A binder to this site on an ArsR/SmtB family transcription factor from Alphaproteobacteria faces two kinds of chemistry: a largely hydrophobic helical surface, and a polar border of arginines, histidines and loop backbone. The binder here is a nanobody (VHH). All structures and binding effects described are computed, and none is measured.

Target sequence: MSIEDQYDALFKALGHRVRRRLLDLLRSGPQTTGHLCEAMHELDRCTVMQHLRVLERAGLVVVERRGRERWNHFDALPIHDLLYRAVAN

Starting binder sequence: QVQLQESGGGLVQAGGSLRLSCAASGRTDGILATGWFRQAPGKEREFVATVLAGGDSTVYADFVKGRFTLSRDNAKNMVYLQMNSLKPEDTAVYYCGALAVDEDGDYGTVSVYWGQGTQVTVSS

In silico complex, binder last:
Amino acid sequence: MSIEDQYDALFKALGHRVRRRLLDLLRSGPQTTGHLCEAMHELDRCTVMQHLRVLERAGLVVVERRGRERWNHFDALPIHDLLYRAVAN
Amino acid sequence: QVQLQESGGGLVQAGGSLRLSCAASGRTDGILATGWFRQAPGKEREFVATVLAGGDSTVYADFVKGRFTLSRDNAKNMVYLQMNSLKPEDTAVYYCGALAVDEDGDYGTVSVYWGQGTQVTVSS
């Protein structure tokens, strides 16, 4: 994936309010996929998981397995990098 | 759109302190991150510090080395840069920048916004 493709992926991931809400839920600490689905009860599980995959591919979510559970971690560095790279351009 | 206004710059002796403020106005509910940048005469603008809108993640440039602290007041849409142990090398125009989304329904456009800058001059 080129650097330009990574940039586009980050802007796309941040451009949807469901994904920003998922990141807001993760700001206070990692959460299981199950907990995120429960918090997003207005959406079906498949839809929430699709949004999480977009965030993971953009580098904004990192998944950790703890036994049978998938724990989603927010990685804020790509957001900082977007603002930092805006200066360089 | 988001408008940013810096304040708090001035002349200070080496070893001194200043606190810069960045006031955000307009559509501030879409701000994702805010940061401070600086530009010395004849040099490129460089990163100083950034913080996410929630205040939960802050990154500093290596040259800061604990001398500057970034903080925020979400209720006032303010971001502050406390600068301590200032050196002549810190002399520059300091700019506030913000990454923000302008939403239209479920989707939005992510853009970067800049303030006009505030001068910091550190004398030896």

Numbering is sequential along each chain and follows no antibody scheme. In the starting model, the binder's framework covers target Leu83, Tyr84 and Val87. Of its three variable loops, CDR1 meets target Leu14, CDR2 gathers around target His80 and reaches Arg27, and CDR3 runs along the target from Phe11 to Arg20. Each candidate carries one or two changes to the incumbent, the best binder so far, and is compared with it.

## Candidate 1: Leu52 and Glu103

The variant with isoleucine in place of Leu52 and aspartate in place of Glu103 is predicted to be about as able to bind, and the incumbent stays. Ile52 keeps target Ala76, Ile79 and His80 but loses Phe74, while the shorter Asp103 preserves the salt bridge to target Arg20. A new hydrogen bond from the binder's Ala53 backbone to target Arg27 may offset lost packing.

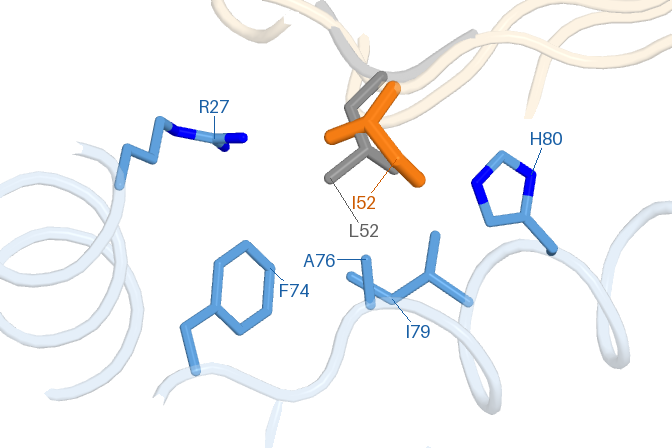
Isoleucine (orange) in place of Leu52 (gray), with target Arg27, Phe74, Ala76, Ile79 and His80 in blue. Dashes in these pictures mark polar contacts in a single prediction; a bond that most other predictions lack is treated as absent in the text.

## Candidate 2: Leu52 and Gly105

Given tryptophan in place of Leu52 and glutamate in place of Gly105, predicted binding drops. Leu52 sits against target Phe74, Ala76, Ile79 and His80, and Gly105 grazes target Arg17. The variant cannot be placed reliably, so crowding by the indole ring is only a conjecture.

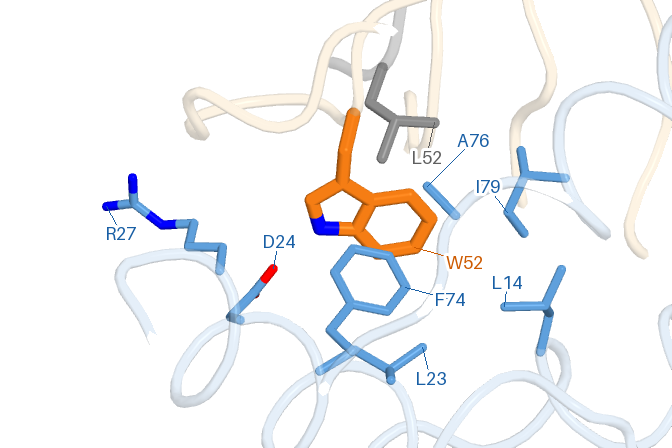
Tryptophan in place of Leu52, with target Leu23, Arg27, Phe74 and Ile79.

## Candidate 3: Ala100 and Asp102

With arginine in place of Ala100 and glutamate in place of Asp102, the binder is expected to bind about as tightly. Neither CDR3 position holds a lasting target contact before or after, which probably explains the indifference. Neither change is kept.

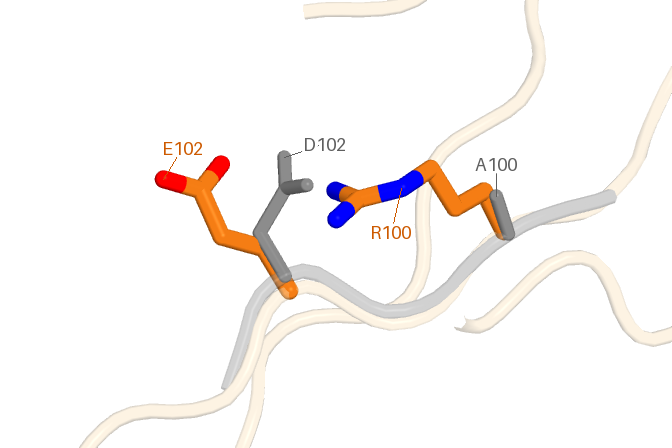
Arginine in place of Ala100 and glutamate in place of Asp102, with no target residue near enough to draw.

## Candidate 4: Gly35 and Leu52

Arginine in place of Gly35 and isoleucine in place of Leu52 are predicted to leave the binder far less able to bind. No dependable bound arrangement emerges. Because Ile52 is tolerated in candidate 1, suspicion falls on Arg35, a long, charged side chain at a spot where glycine just reaches the target's hydrophobic Leu83.

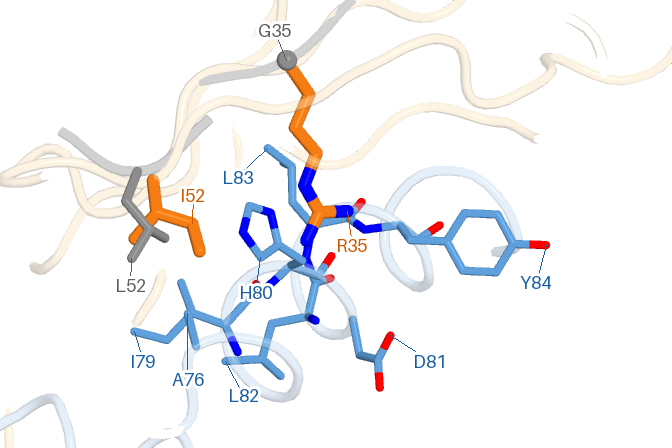
Arginine in place of Gly35 and isoleucine in place of Leu52, laid onto the incumbent's pose, with target Ile79, His80, Leu83 and Tyr84.

## Candidate 5: Thr50

Given serine in place of Thr50, computed binding rises, and this design becomes the incumbent. Both hydroxyl groups hydrogen-bond to target His80, but serine lacks threonine's methyl group, and binder positions 50 and 112 cease to pack against target Leu83. Lost contacts do not explain a gain, although the smaller residue may fit more easily.

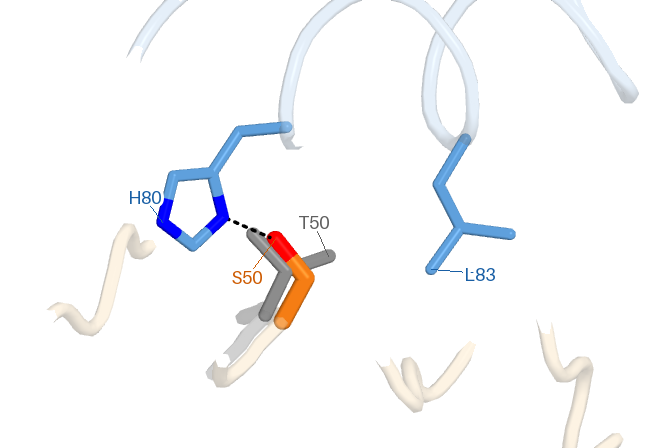
Serine in place of Thr50, with target His80 and Leu83.

## Candidate 6: Gly35 and Tyr107

With glutamate in place of Gly35 and tryptophan in place of Tyr107, the binder is expected to bind less tightly. Glu35 lies against target Leu83 and Tyr84, hydrogen-bonding to the latter's backbone, and Trp107 adds target Gly15 to the existing His16 contact. Binder Ser57 meanwhile loses part of its hold on target His80. Burying a carboxylate may cost more than the new contacts repay, but the two changes are not separated.

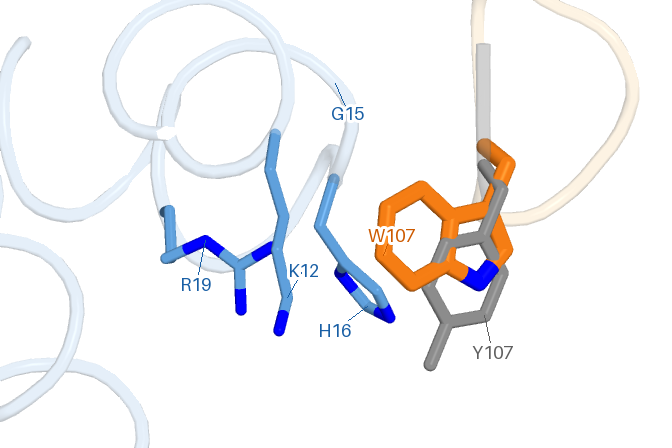
Tryptophan in place of Tyr107, with target Lys12, Gly15, His16 and Arg19.

## Candidate 7: Val51 and Ser57

The variant with glutamate in place of Val51 and glycine in place of Ser57 is modelled as less able to bind. Position 51 stays marginal to target His80. Gly57 keeps the backbone hydrogen bond to that histidine but loses serine's side-chain bond and packing, and binder Leu52 trades target His80 for Arg27. A looser grip on the histidine is a plausible cause.

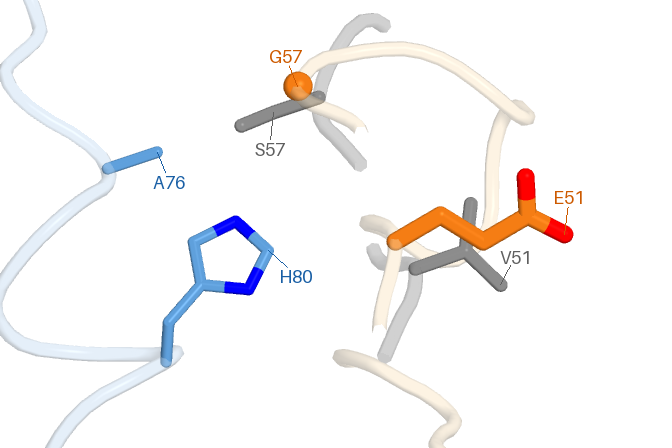
Glutamate in place of Val51 and glycine in place of Ser57, with target Ala76 and His80.

## Candidate 8: Val51 and Tyr107

Given glutamine in place of Val51 and asparagine in place of Tyr107, predicted binding rises, and both changes pass into the incumbent. Gln51, like valine, only brushes target His80, while Asn107 gives up tyrosine's packing on target His16. Binder Leu99 gains target Leu83, but binder Leu52 and Ser57 lose contacts with target His80. These contacts offer no clear explanation, and neither change can be credited alone.

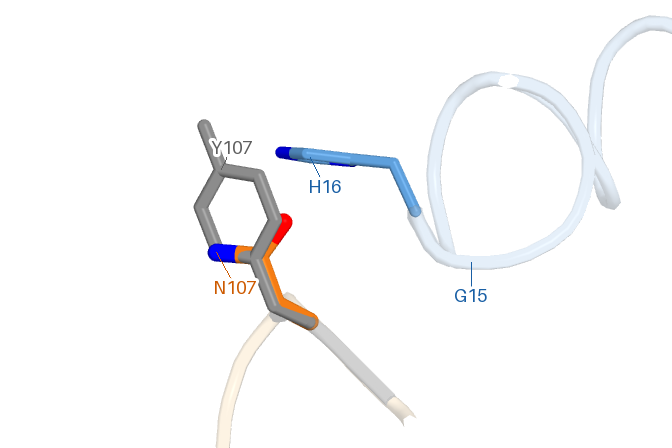
Asparagine in place of Tyr107, with target Gly15 and His16.

## Candidate 9: Ser50

With isoleucine in place of Ser50, the binder is expected to bind far less tightly, and its position on the target becomes uncertain. Isoleucine has no hydroxyl to offer target His80 and adds branched bulk where even threonine fares worse than serine. Both effects probably contribute.

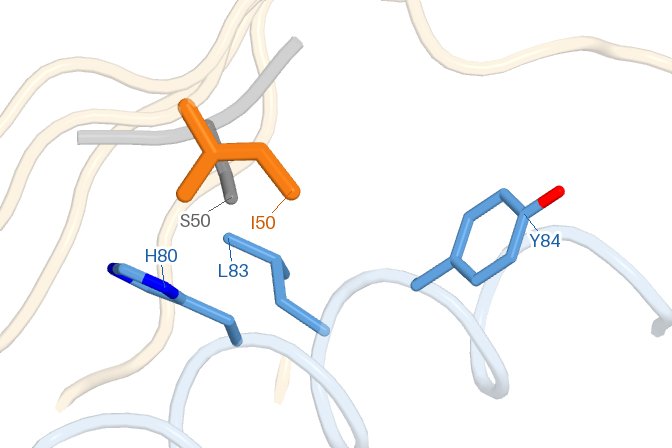
Isoleucine in place of Ser50, with target His80, Leu83 and Tyr84.

## Candidate 10: Ser57 and Ser111

Tyrosine in place of Ser57 and isoleucine in place of Ser111 are predicted to leave the binder less able to bind. Tyr57 reaches target Phe74 and Ala76 but bonds to target His80 through backbone instead of side chain. Ile111 loses a faint contact with target Phe11. As in candidate 7, losing the Ser57 hydroxyl may matter, though it is again not isolated.

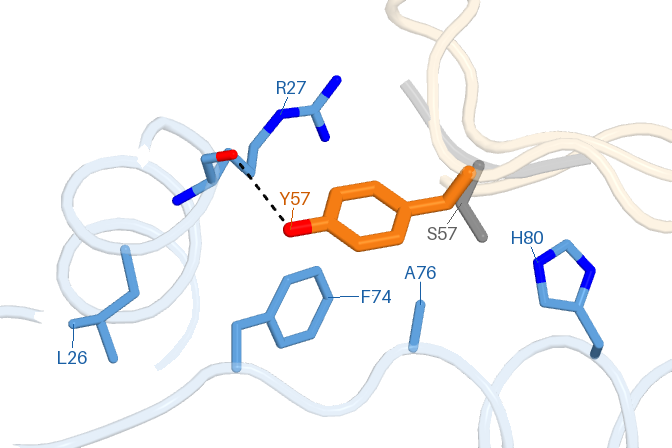
Tyrosine in place of Ser57, with target Phe74, Ala76 and His80.

## Candidate 11: Leu32

Given glycine in place of Leu32, computed binding drops sharply. This CDR1 leucine rests on target Leu14, whereas glycine makes no stable contact. With no other contact altered, the result suggests that hydrophobic cover of the target's leucine is a main support of the interface, although glycine may also loosen the loop.

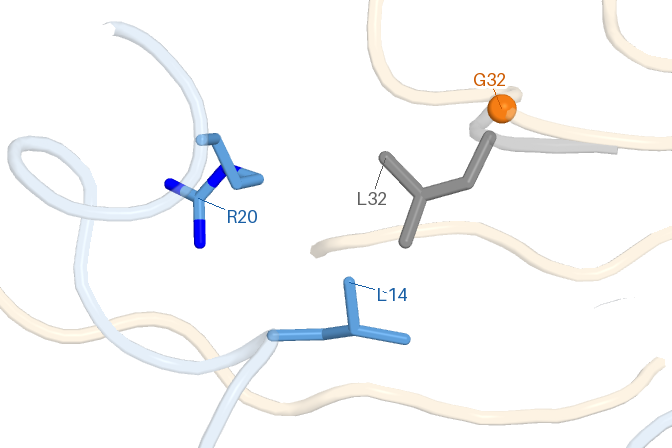
Glycine in place of Leu32, with target Leu14 and Arg20.

## Candidate 12: Gly35

With valine in place of Gly35, the binder is expected to bind more tightly, and it becomes the incumbent. Valine packs against target Leu83, which glycine scarcely reaches. Binder Ser50 joins it there as Phe37 and Leu99 withdraw, while binder Phe47 gains target Val87 and binder Arg45 bonds to the target's Asn89 backbone. A compact, nonpolar group appears to suit this patch better than the charged residues of candidates 4 and 6.

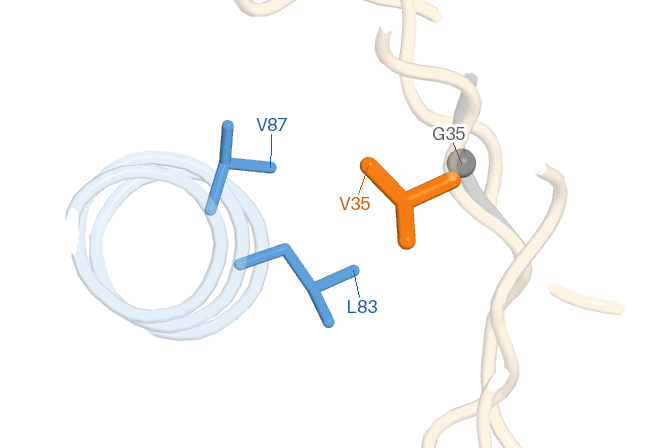
Valine in place of Gly35, with target Leu83 and Val87.

## Candidate 13: Ser50 and Gly105

The variant with threonine in place of Ser50 and tryptophan in place of Gly105 is modelled as less able to bind. Thr50 retains serine's contacts with target His80 and Leu83, Trp105 only skims the target, and binder Glu103 loses its salt bridge to target Arg20. The result agrees with the preference for serine in candidate 5, though tryptophan may contribute.

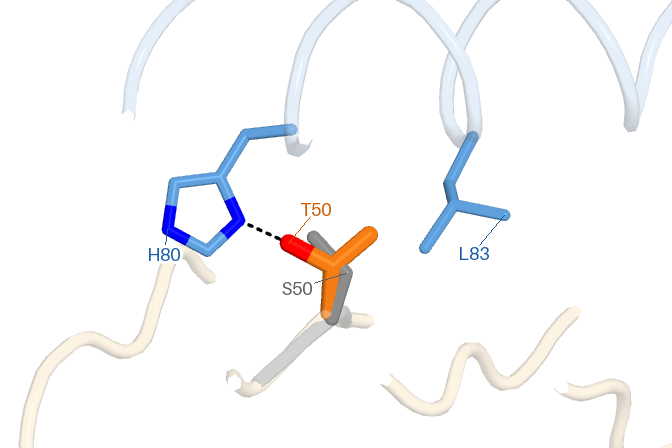
Threonine in place of Ser50, with target His80 and Leu83.

## Candidate 14: Leu32 and Ser50

Given phenylalanine in place of Leu32 and asparagine in place of Ser50, predicted binding drops steeply. Phe32 extends beyond target Leu14 to Arg20, Leu23 and Ile79, and Asn50 engages target His80 more fully, while binder Trp114 loses target Val87. The added contacts do not account for the loss; either larger side chain may strain the fit.

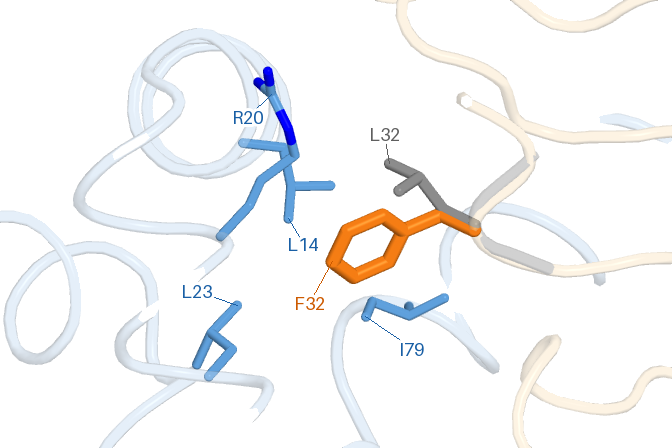
Phenylalanine in place of Leu32, with target Leu14, Arg20, Leu23 and Ile79.

## Candidate 15: Gly108

With leucine in place of Gly108, the binder is expected to bind less tightly. Packing replaces the main-chain hydrogen bond to target Gly15, and binder Asp106 loses its contact with target His16 and its backbone bond and salt bridge to target Arg17. Glycine probably lets CDR3 lie close enough for the backbones to pair.

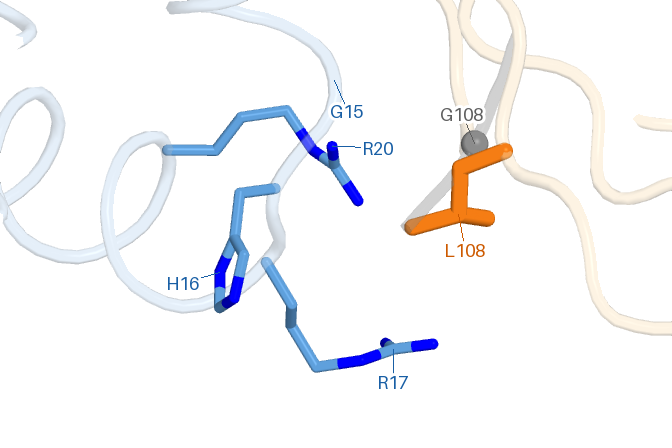
Leucine in place of Gly108, with target Gly15, His16, Arg17 and Arg20.

## Candidate 16: Asp106

Glutamine in place of Asp106 is predicted to leave the binder about as able to bind, and is not kept. The neutral amide forfeits the salt bridge to target Arg17 and packing on His16, but the backbone bond survives. Binder Glu103 and Gly105 now engage that arginine, by salt bridge and backbone hydrogen bond respectively, which may compensate.

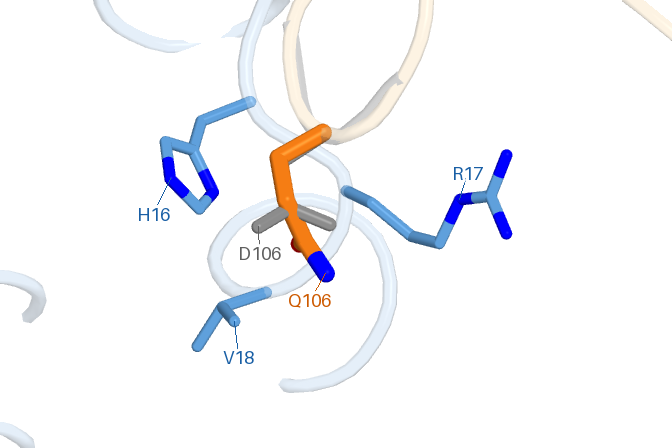
Glutamine in place of Asp106, with target His16, Arg17 and Val18.

## Candidate 17: Val59 and Leu99

Given threonine in place of Val59 and phenylalanine in place of Leu99, computed binding drops. Thr59 still lies against target His80, and Phe99 presses on target Phe11, Leu14, Ile79, Leu82 and Leu83, which leucine only grazes. The contacts leave the cause open: the ring may crowd the site, or the more polar threonine may suit its position less.

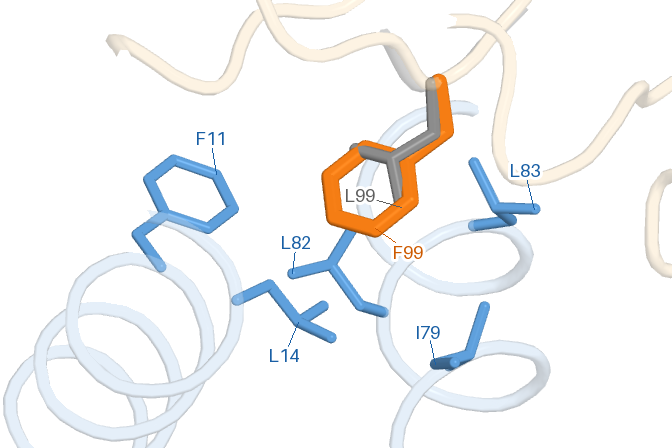
Phenylalanine in place of Leu99, with target Phe11, Leu14, Ile79, Leu82 and Leu83.

## Candidate 18: Gly105

With isoleucine in place of Gly105, the binder is expected to bind about as tightly, and the incumbent stays. Where glycine hardly meets target Arg17, Ile105 takes over the backbone bond from binder Asp106. The salt bridge to target Arg20 passes from binder Glu103 to Asp104, so the loop seems to trade equivalent interactions.

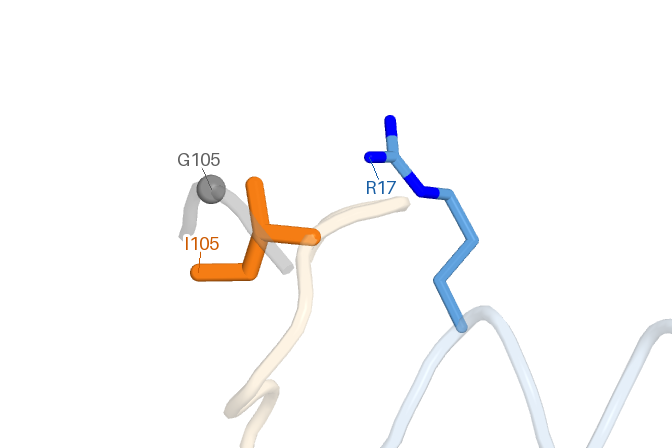
Isoleucine in place of Gly105, with target Arg17.

## The resulting design

The best design is candidate 12, predicted to bind far better than the start. It carries valine in place of Gly35, serine in place of Thr50, glutamine in place of Val51 and asparagine in place of Tyr107, and its interface is modelled with confidence.

Final binder sequence: QVQLQESGGGLVQAGGSLRLSCAASGRTDGILATVWFRQAPGKEREFVASQLAGGDSTVYADFVKGRFTLSRDNAKNMVYLQMNSLKPEDTAVYYCGALAVDEDGDNGTVSVYWGQGTQVTVSS

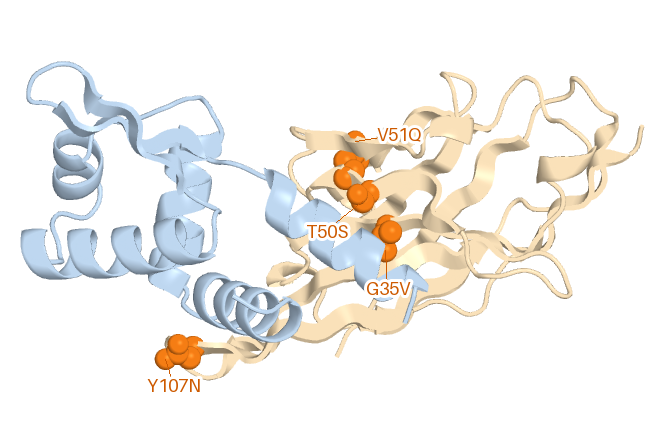
The whole final complex, with the target pale blue, the binder pale orange and side chains that differ from the start as orange spheres.

On the hydrophobic surface, the predictions favor aliphatic side chains of moderate size, notably binder Leu32 on target Leu14 and binder Val35 on target Leu83. Around them, binder Leu52 covers target Phe74, Ala76 and Ile79, binder Val110 covers target Phe11 and Leu14, and the framework aromatics Phe37, Phe47 and Trp114 surround target Val87.

At target His80 they favor small hydroxyl groups: serine at binder position 50 and, less certainly, 57. Along the polar border they favor binder Gly108 and backbone pairing with target Gly15 and Arg17. Binder Asp56, Glu103 and Asp106 meet target Arg27, Arg20 and Arg17 respectively, although the CDR3 salt bridges can move between neighbouring acids at little predicted cost.

The predictions argue against removing the binder's Leu32 side chain or putting hydrophobic bulk at positions 50 and 108. On the weaker evidence of paired changes, they also disfavor charge at 35 and aromatic rings at 32, 52 and 99. Several variants gain contacts yet lose predicted affinity, so this site appears to reward side chains of the right size and polarity more than added contact.